The target is a predicted bacterial transcription regulator containing an HTH domain.

Target sequence: MTIKPIKNDDDLTLAFIALEKVFQAENGTRQADERDILLALIEHYESKHYPIPHADPVSAIYFAMEQQGLSRDELTPYLGAKSKISEILNGKRPLSLSMIKRLHKGLKIPYESLLA

Starting binder: MSKEERRYQVRIGLRLLALFIKNPDGTDKEDIKQLMTGIRKAREGKLSDKEFVDLLSKMIEKIESN

Co-folded model of the target and the binder:
Amino acid sequence: MTIKPIKNDDDLTLAFIALEKVFQAENGTRQADERDILLALIEHYESKHYPIPHADPVSAIYFAMEQQGLSRDELTPYLGAKSKISEILNGKRPLSLSMIKRLHKGLKIPYESLLA
Amino acid sequence: MSKEERRYQVRIGLRLLALFIKNPDGTDKEDIKQLMTGIRKAREGKLSDKEFVDLLSKMIEKIESN
Repeated sequence: MTIKPIKNDDDLTLAFIALEKVFQAENGTRQADERDILLALIEHYESKHYPIPHADPVSAIYFAMEQQGLSRDELTPYLGAKSKISEILNGKRPLSLSMIKRLHKGLKIPYESLLA
Repeated sequence: MSKEERRYQVRIGLRLLALFIKNPDGTDKEDIKQLMTGIRKAREGKLSDKEFVDLLSKMIEKIESN
């Protein structure tokens, strides 16, 4: 199967069809590499062509911190070690599913803000 | 829903899909398939706005059980 750049919405549809064939691939296989590449291409295309101007997870975290009087160190229960907190708040590391769950439950941040 | 709101919902769906695929032990394979199919149909205009929003809401609730 040939990986192609996504240049338009038709290419995006083909990328989804290709992803459907490999999404269950076992890690460490060629098909899992294809899955990971397809996901990256799809996400890049969507973020570039359909930006979400008001939905930023890091901004949502900062807002919750301000509303609740929290320092960076107090994010440990949600984000883990100091280095992970720094990387997330600087945009260098994406939120994991478990982090999103903990932030929502503990800080009452809407899932939609965290998934942006 | 508006075009802008539809785009936002598609982006939420894509983010959920990536997170579910990357967390296979905590996710039901059928849910991943439903989400993937739903996103594609929503983009093609083959799924109503209500059906798509309901699908996303259901998948967001699954985060709590994962």

Every structure and binding effect we discuss is computed, and none is measured.

## Variant 1

We begin with three replacements in the binder: R to F at position 11, L to E at position 14 and I to V at position 63. The variant is inferior by the score, so the starting design remains our incumbent, the best so far.

In the binder's first helix, R11 hydrogen-bonds to the backbone of target Y50, and L14 lies against target F16, I42 and E46. Phenylalanine cannot make that bond, and glutamate might repel E46. But the variant cannot be placed reliably, so these are only inferences.

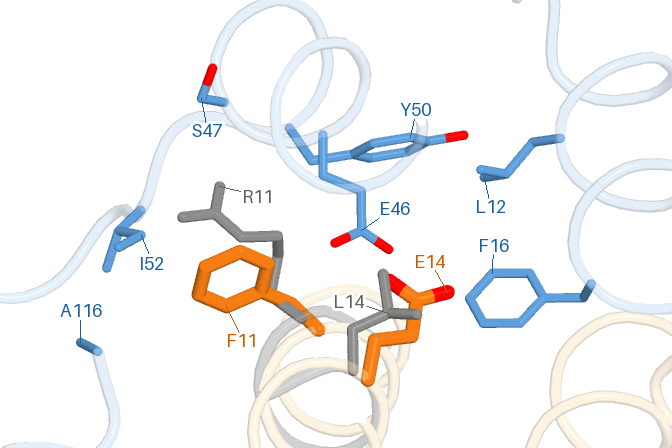
R to F at position 11 and L to E at position 14, old side chains gray and new orange, with target residues including F16, E46 and Y50 in blue. Each close-up shows one of several predicted models, with close polar atoms joined by dashes; some don't hold up in repeat predictions, and the text doesn't count them.

## Variant 2

Next come Y to F at position 8, I to M at position 12 and I to T at position 39. The score hardly moves, and the incumbent stays. Binder F8 keeps target I52 and adds H54 and E112, but M12 trades target L115 for E112, and T39 only grazes target F16. Gains and losses may cancel.

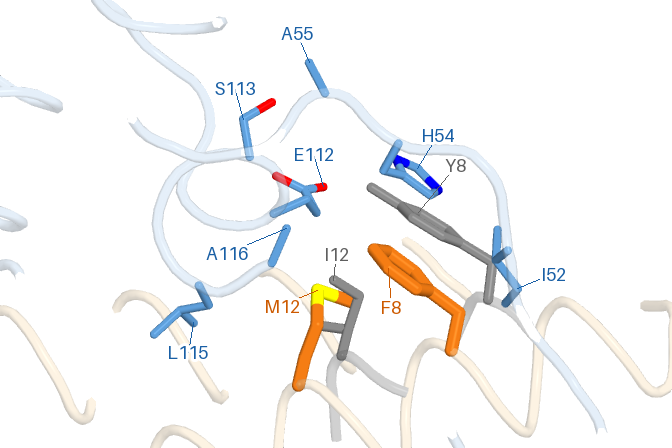
Y to F at position 8 and I to M at position 12, with target I52, H54, E112 and L115.

## Variant 3

L to Q at position 14, F to M at position 20 and K to L at position 29 roughly tie with the incumbent and are set aside. Binder Q14 still meets target F16 and E46, suggesting that a neutral polar residue is tolerated there. Binder M20 loses target L97, while L29 stays against target Q24.

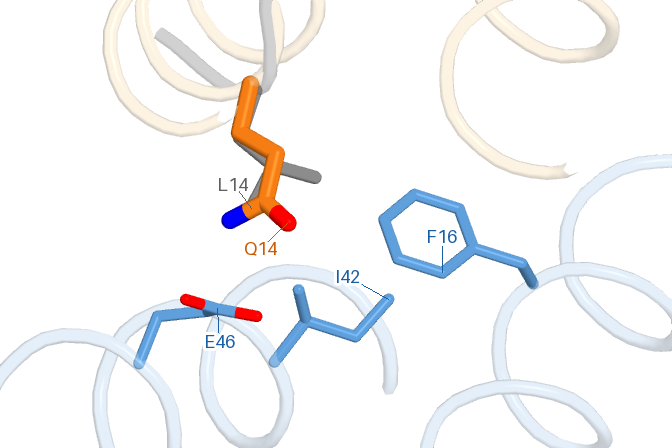
L to Q at position 14, with target F16, I42 and E46.

## Variant 4

Now take L to V at position 14 with M to K at position 36. By the score, this pair is inferior. In the binder's second helix, M36 rests against target L19, E20 and F23. Lysine may bring unwelcome charge to that partly hydrophobic patch, and valine has less reach than leucine, though the variant's placement is too uncertain to tell.

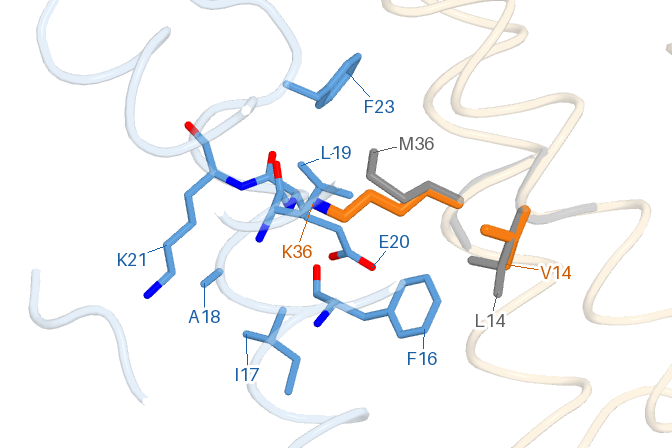
L to V at position 14 and M to K at position 36, overlaid on the earlier design's pose, with target F16, L19, E20 and F23.

## Variant 5

With K to R at position 29 and I to V at position 39, the score is essentially unchanged, and we keep the incumbent. Binder R29 adds a hydrogen bond to the backbone of target Q24, and V39 still reaches target F16. Binder R43, however, loses hydrogen bonds to target D9 and T13, perhaps offsetting the gain.

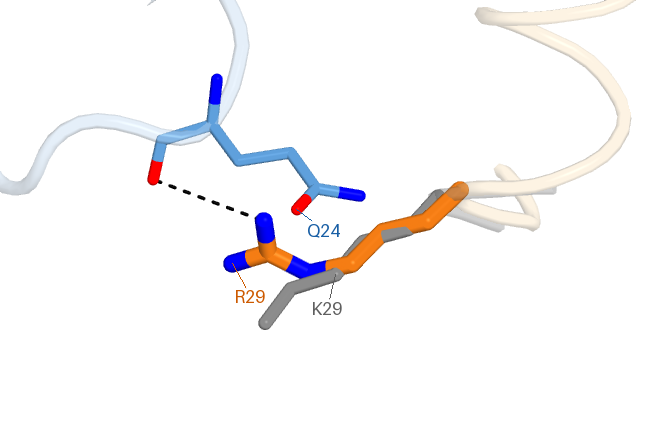
K to R at position 29, with target Q24.

## Variant 6

V to L at position 10 and L to M at position 14 come out about level, so neither is kept. Binder M14 covers target F16, I42 and E46, as leucine does, which fits their similar hydrophobic character. Binder L10 finds no consistent partner despite its extra size.

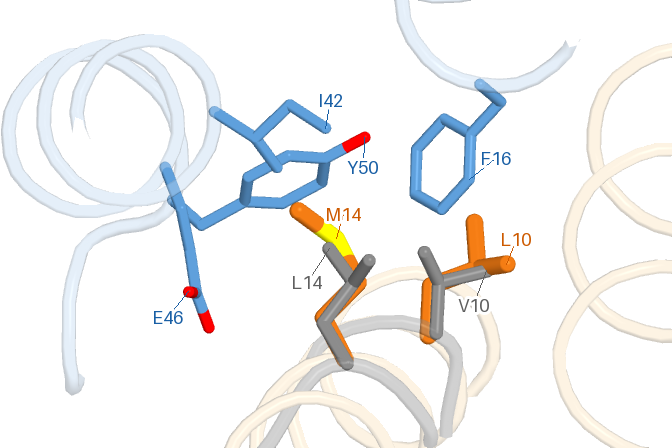
L to M at position 14 and V to L at position 10, with target F16, I42, E46 and Y50.

## Variant 7

Here we have R to H at position 7 and R to K at position 15. The variant is far superior by the score and becomes the incumbent.

Binder H7 stays against target Y50 and adds a hydrogen bond to E46. Binder K15 simply rests on target A116, giving up arginine's salt bridge to E43 and its hydrogen bonds to the target backbone. The binder also shifts, and its K3 gains a salt bridge to target D9 and a hydrogen bond to Y50. That new seating may outweigh the lost bonds, but we cannot credit either replacement alone.

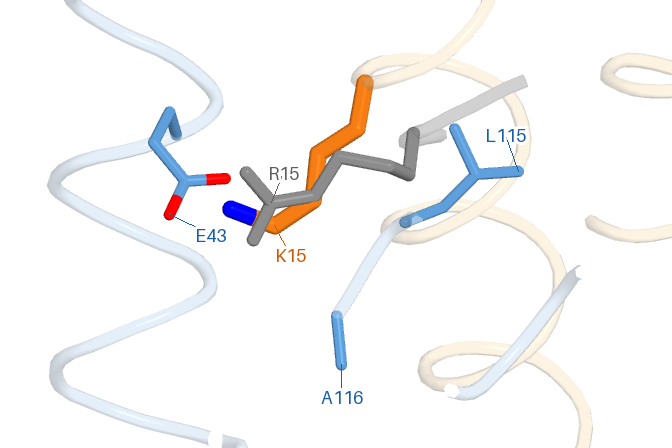
R to K at position 15, with target E43, L115 and A116.

## Variant 8

R to K at position 40 and S to G at position 65 prove far inferior by the score. Binder K40 preserves the salt bridge to target E20, and position 65 remains marginal. Farther away, binder K3 loses target D9 and Y50, which may account for some of the drop.

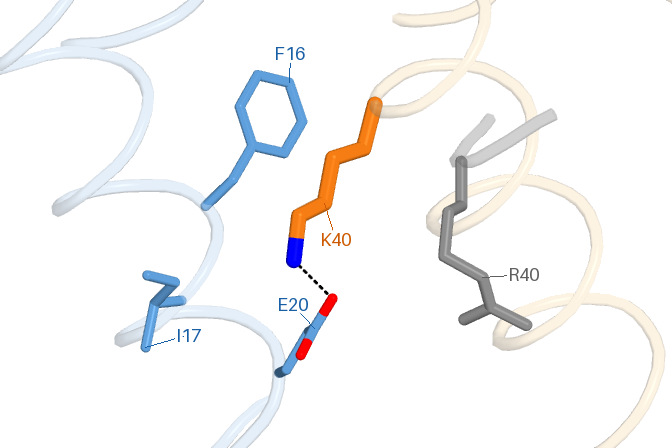
R to K at position 40, with target F16, I17 and E20.

## Variant 9

Consider L to M at position 17, R to L at position 43 and I to T at position 63. The score marks this variant as far inferior. Binder M17 and L43 add hydrophobic contacts around target F16, but binder T63 lets go of target L97 and K101. Binder L16 and F20 also lose target L115 and L97, respectively. Extra packing on one patch apparently cannot replace the other.

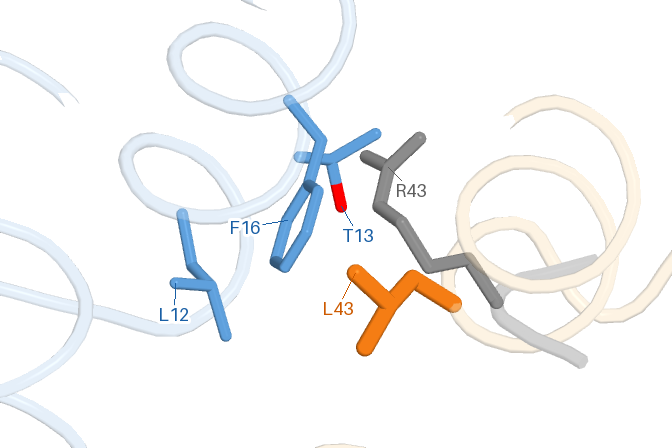
R to L at position 43, with target L12, T13 and F16.

## Variant 10

This variant combines E to D at position 4, K to M at position 29 and S to A at position 57, and is inferior by a wide margin. Binder M29 touches target Q24 without the former backbone hydrogen bond, D4 brushes target Y50, and A57 keeps target Y111. These small differences do not explain so large a fall.

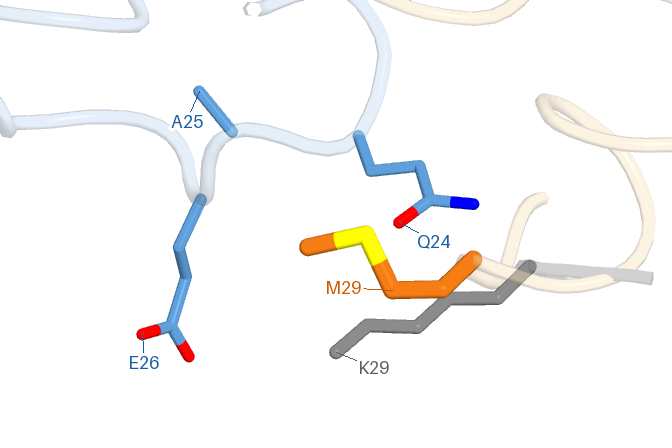
K to M at position 29, with target Q24, A25 and E26.

## Variant 11

K to Y at position 29 and S to Y at position 65 give a far inferior score. Binder Y29 lies against target Q24, losing the backbone hydrogen bond, and Y65 leans on target K101. Bulky rings may suit these polar sites poorly, though the contacts leave the cause unclear.

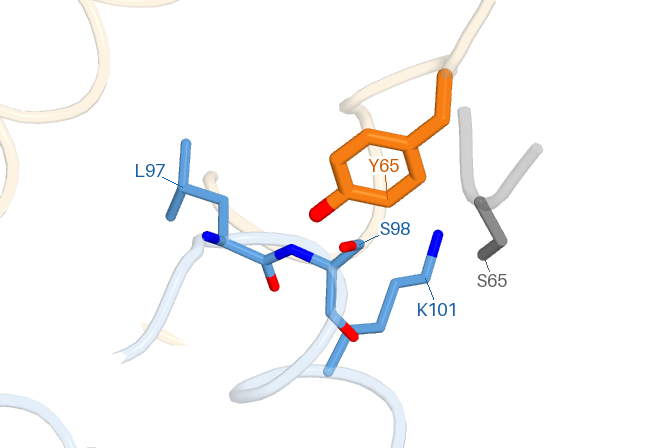
S to Y at position 65, the old binder overlaid on the new pose, with target L97, S98 and K101.

## Variant 12

We move to K to R at position 3, L to F at position 16 and I to K at position 21. By the score, the result is far inferior. Binder R3 and F16 keep the existing partners, and K21 even gains a salt bridge to target D36. The cost may lie elsewhere, as binder I12, F20 and L56 separate from target A116, L97 and E112, respectively.

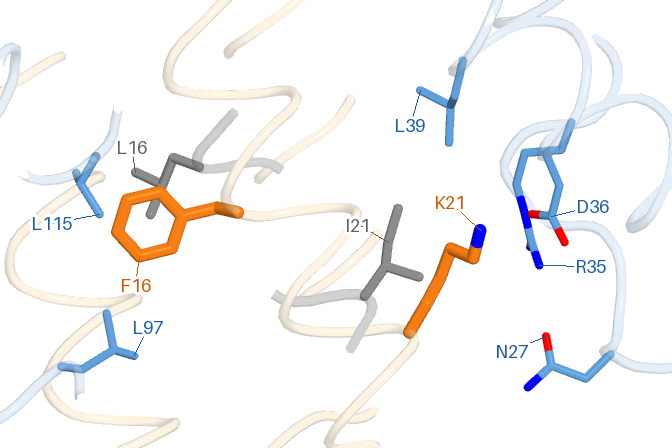
I to K at position 21 and L to F at position 16, with target R35, D36, L39 and L115.

## Variant 13

H to M at position 7 with I to D at position 21 is inferior by the score. Binder M7 still contacts target E46 and Y50 but lacks histidine's hydrogen bond. Binder D21 puts negative charge near target D36, where repulsion is likely. Either replacement could be responsible.

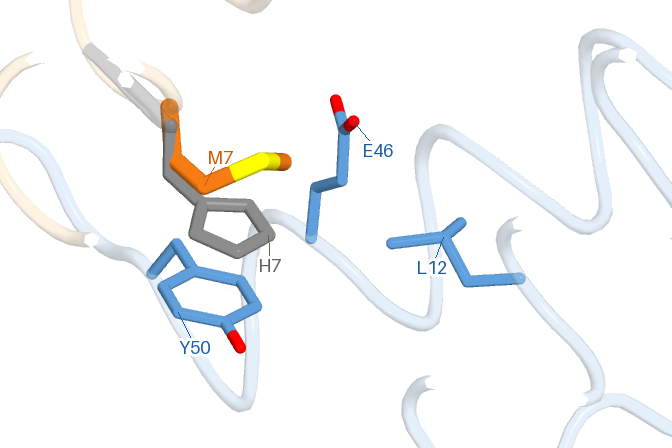
H to M at position 7, with target L12, E46 and Y50.

## Variant 14

Together, Y to M at position 8, I to S at position 21 and E to D at position 61 leave the score far inferior. In the binder's third helix, the shorter D61 forms a salt bridge with target K101 but leaves K105 and Y111. Binder M8 keeps target I52, and S21 moves to target F23. Binder K3 again loses its bonds to target D9 and Y50, a plausible contributor.

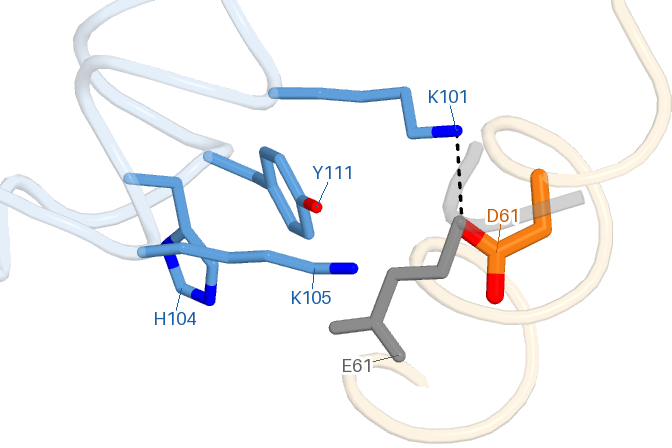
E to D at position 61, with target K101, K105 and Y111.

## Variant 15

Next are I to Q at position 32 and S to D at position 65. This pair is superior by the score, and both replacements enter the incumbent. In the binder's tail, serine only skims target S98, K101 and R102, whereas D65 forms a salt bridge with K101. Binder Q32 largely withdraws from target F23. An acid beside a basic patch is an appealing explanation, though it is not tested alone.

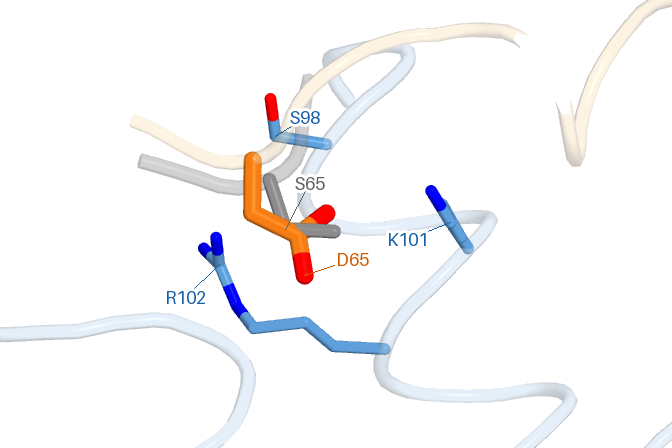
S to D at position 65, with target S98, K101 and R102.

## Variant 16

H to R at position 7 and E to S at position 61 yield an inferior score. Binder R7 makes salt bridges to target D9 and E46 in place of histidine's hydrogen bond and packing at E46. The short binder S61 loses target K105 and Y111. So added salt bridges do not guarantee stronger predicted binding.

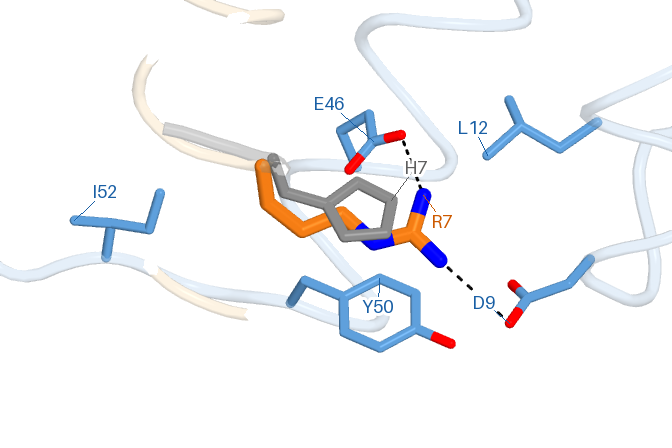
H to R at position 7, with target D9, E46 and Y50.

## Variant 17

With R to Q at position 11 and F to L at position 52, the design is inferior by the score. Binder Q11 retains target E46 but loses S47, I52 and the bond to the Y50 backbone. Since binder position 52 scarcely meets the target, losing arginine's reach is the likelier cause.

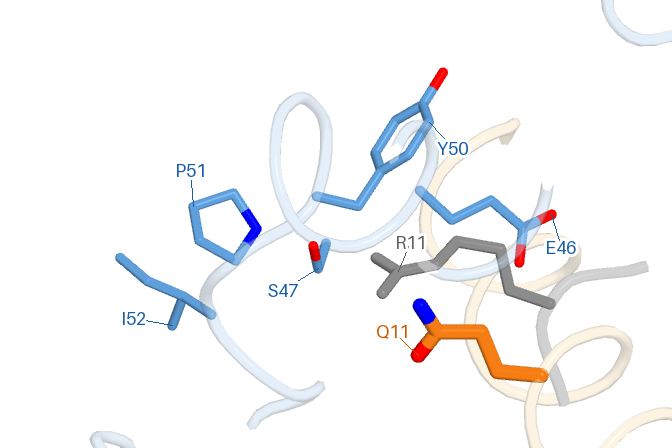
R to Q at position 11, with target E46, S47, Y50 and I52.

## Variant 18

Now we have A to S at position 18, L to M at position 19 and I to V at position 63. The score is superior, making this the incumbent.

Binder M19 keeps target L97 and extends to S96, V63 preserves isoleucine's contacts, and S18 just brushes target L39. Binder L16 gains target L97, and K15 now hydrogen-bonds to the backbone of target L115. A closer fit around these two leucines may explain the improvement.

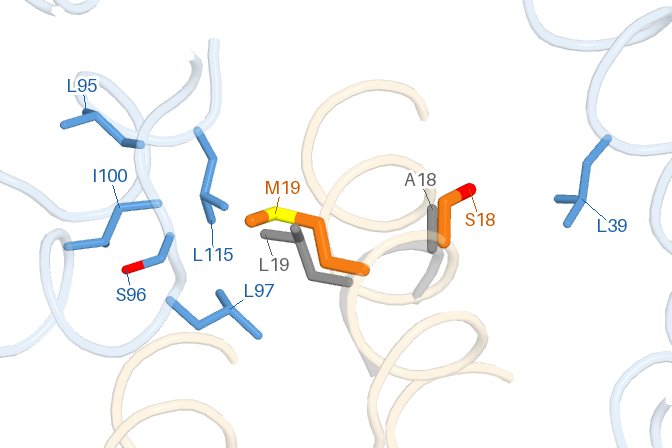
L to M at position 19 and A to S at position 18, with target L39, S96, L97 and L115.

## Variant 19

V to F at position 53 and E to S at position 61 are about even with the incumbent, which stays. Binder F53 settles against target E112, while S61 gives up a salt bridge to target K105 and a hydrogen bond to Y111. The effects may balance, or both may be small.

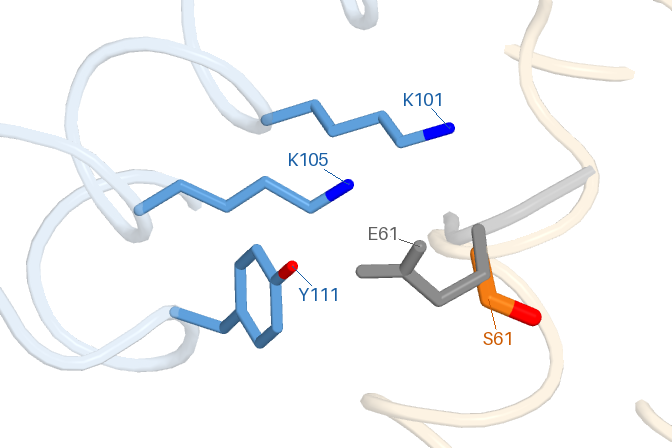
E to S at position 61, with target K101, K105 and Y111.

## What the predictions favor

The best design is variant 18, far superior to the start by the score, with a confidently predicted interface. It carries forward H7, K15, S18, M19, Q32, V63 and D65.

Final binder: MSKEERHYQVRIGLKLLSMFIKNPDGTDKEDQKQLMTGIRKAREGKLSDKEFVDLLSKMIEKVEDN

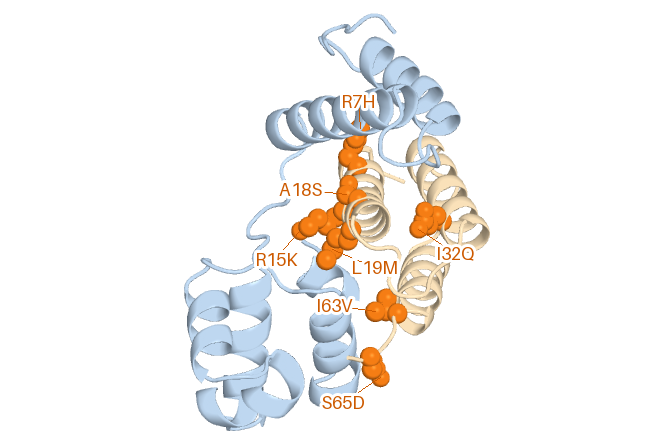
The final complex, target pale blue and binder pale orange, with side chains that differ from the start as orange spheres.

Early in the binder's first helix, the predictions favor hydrogen-bonding and basic side chains: K3, H7 and R11, facing target D9, E43, E46 and Y50. Farther along, they favor hydrophobic residues at binder positions 12, 16, 19 and 20 around target L97 and L115, with binder K15 bonding to the target backbone. Binder position 14, against target F16, appears to accept leucine, methionine or glutamine.

In the second helix, the favored design sets M36 against target L19 and F23, and R40 against target E20. Toward the tail, hydrophobic L56, I60 and V63 cover target Y111 and L97, while acids at binder positions 61 and 65 suit the basic patch around target K101 and K105. The D65 salt bridge, however, is not evident in the final model.

The predictions discourage acids at binder positions 14 and 21, lysine at 36, removing arginine at 11, tyrosines at 29 and 65 together, and new contacts gained at the expense of target L97 and L115. Because every variant combines replacements, each of these preferences remains an inference.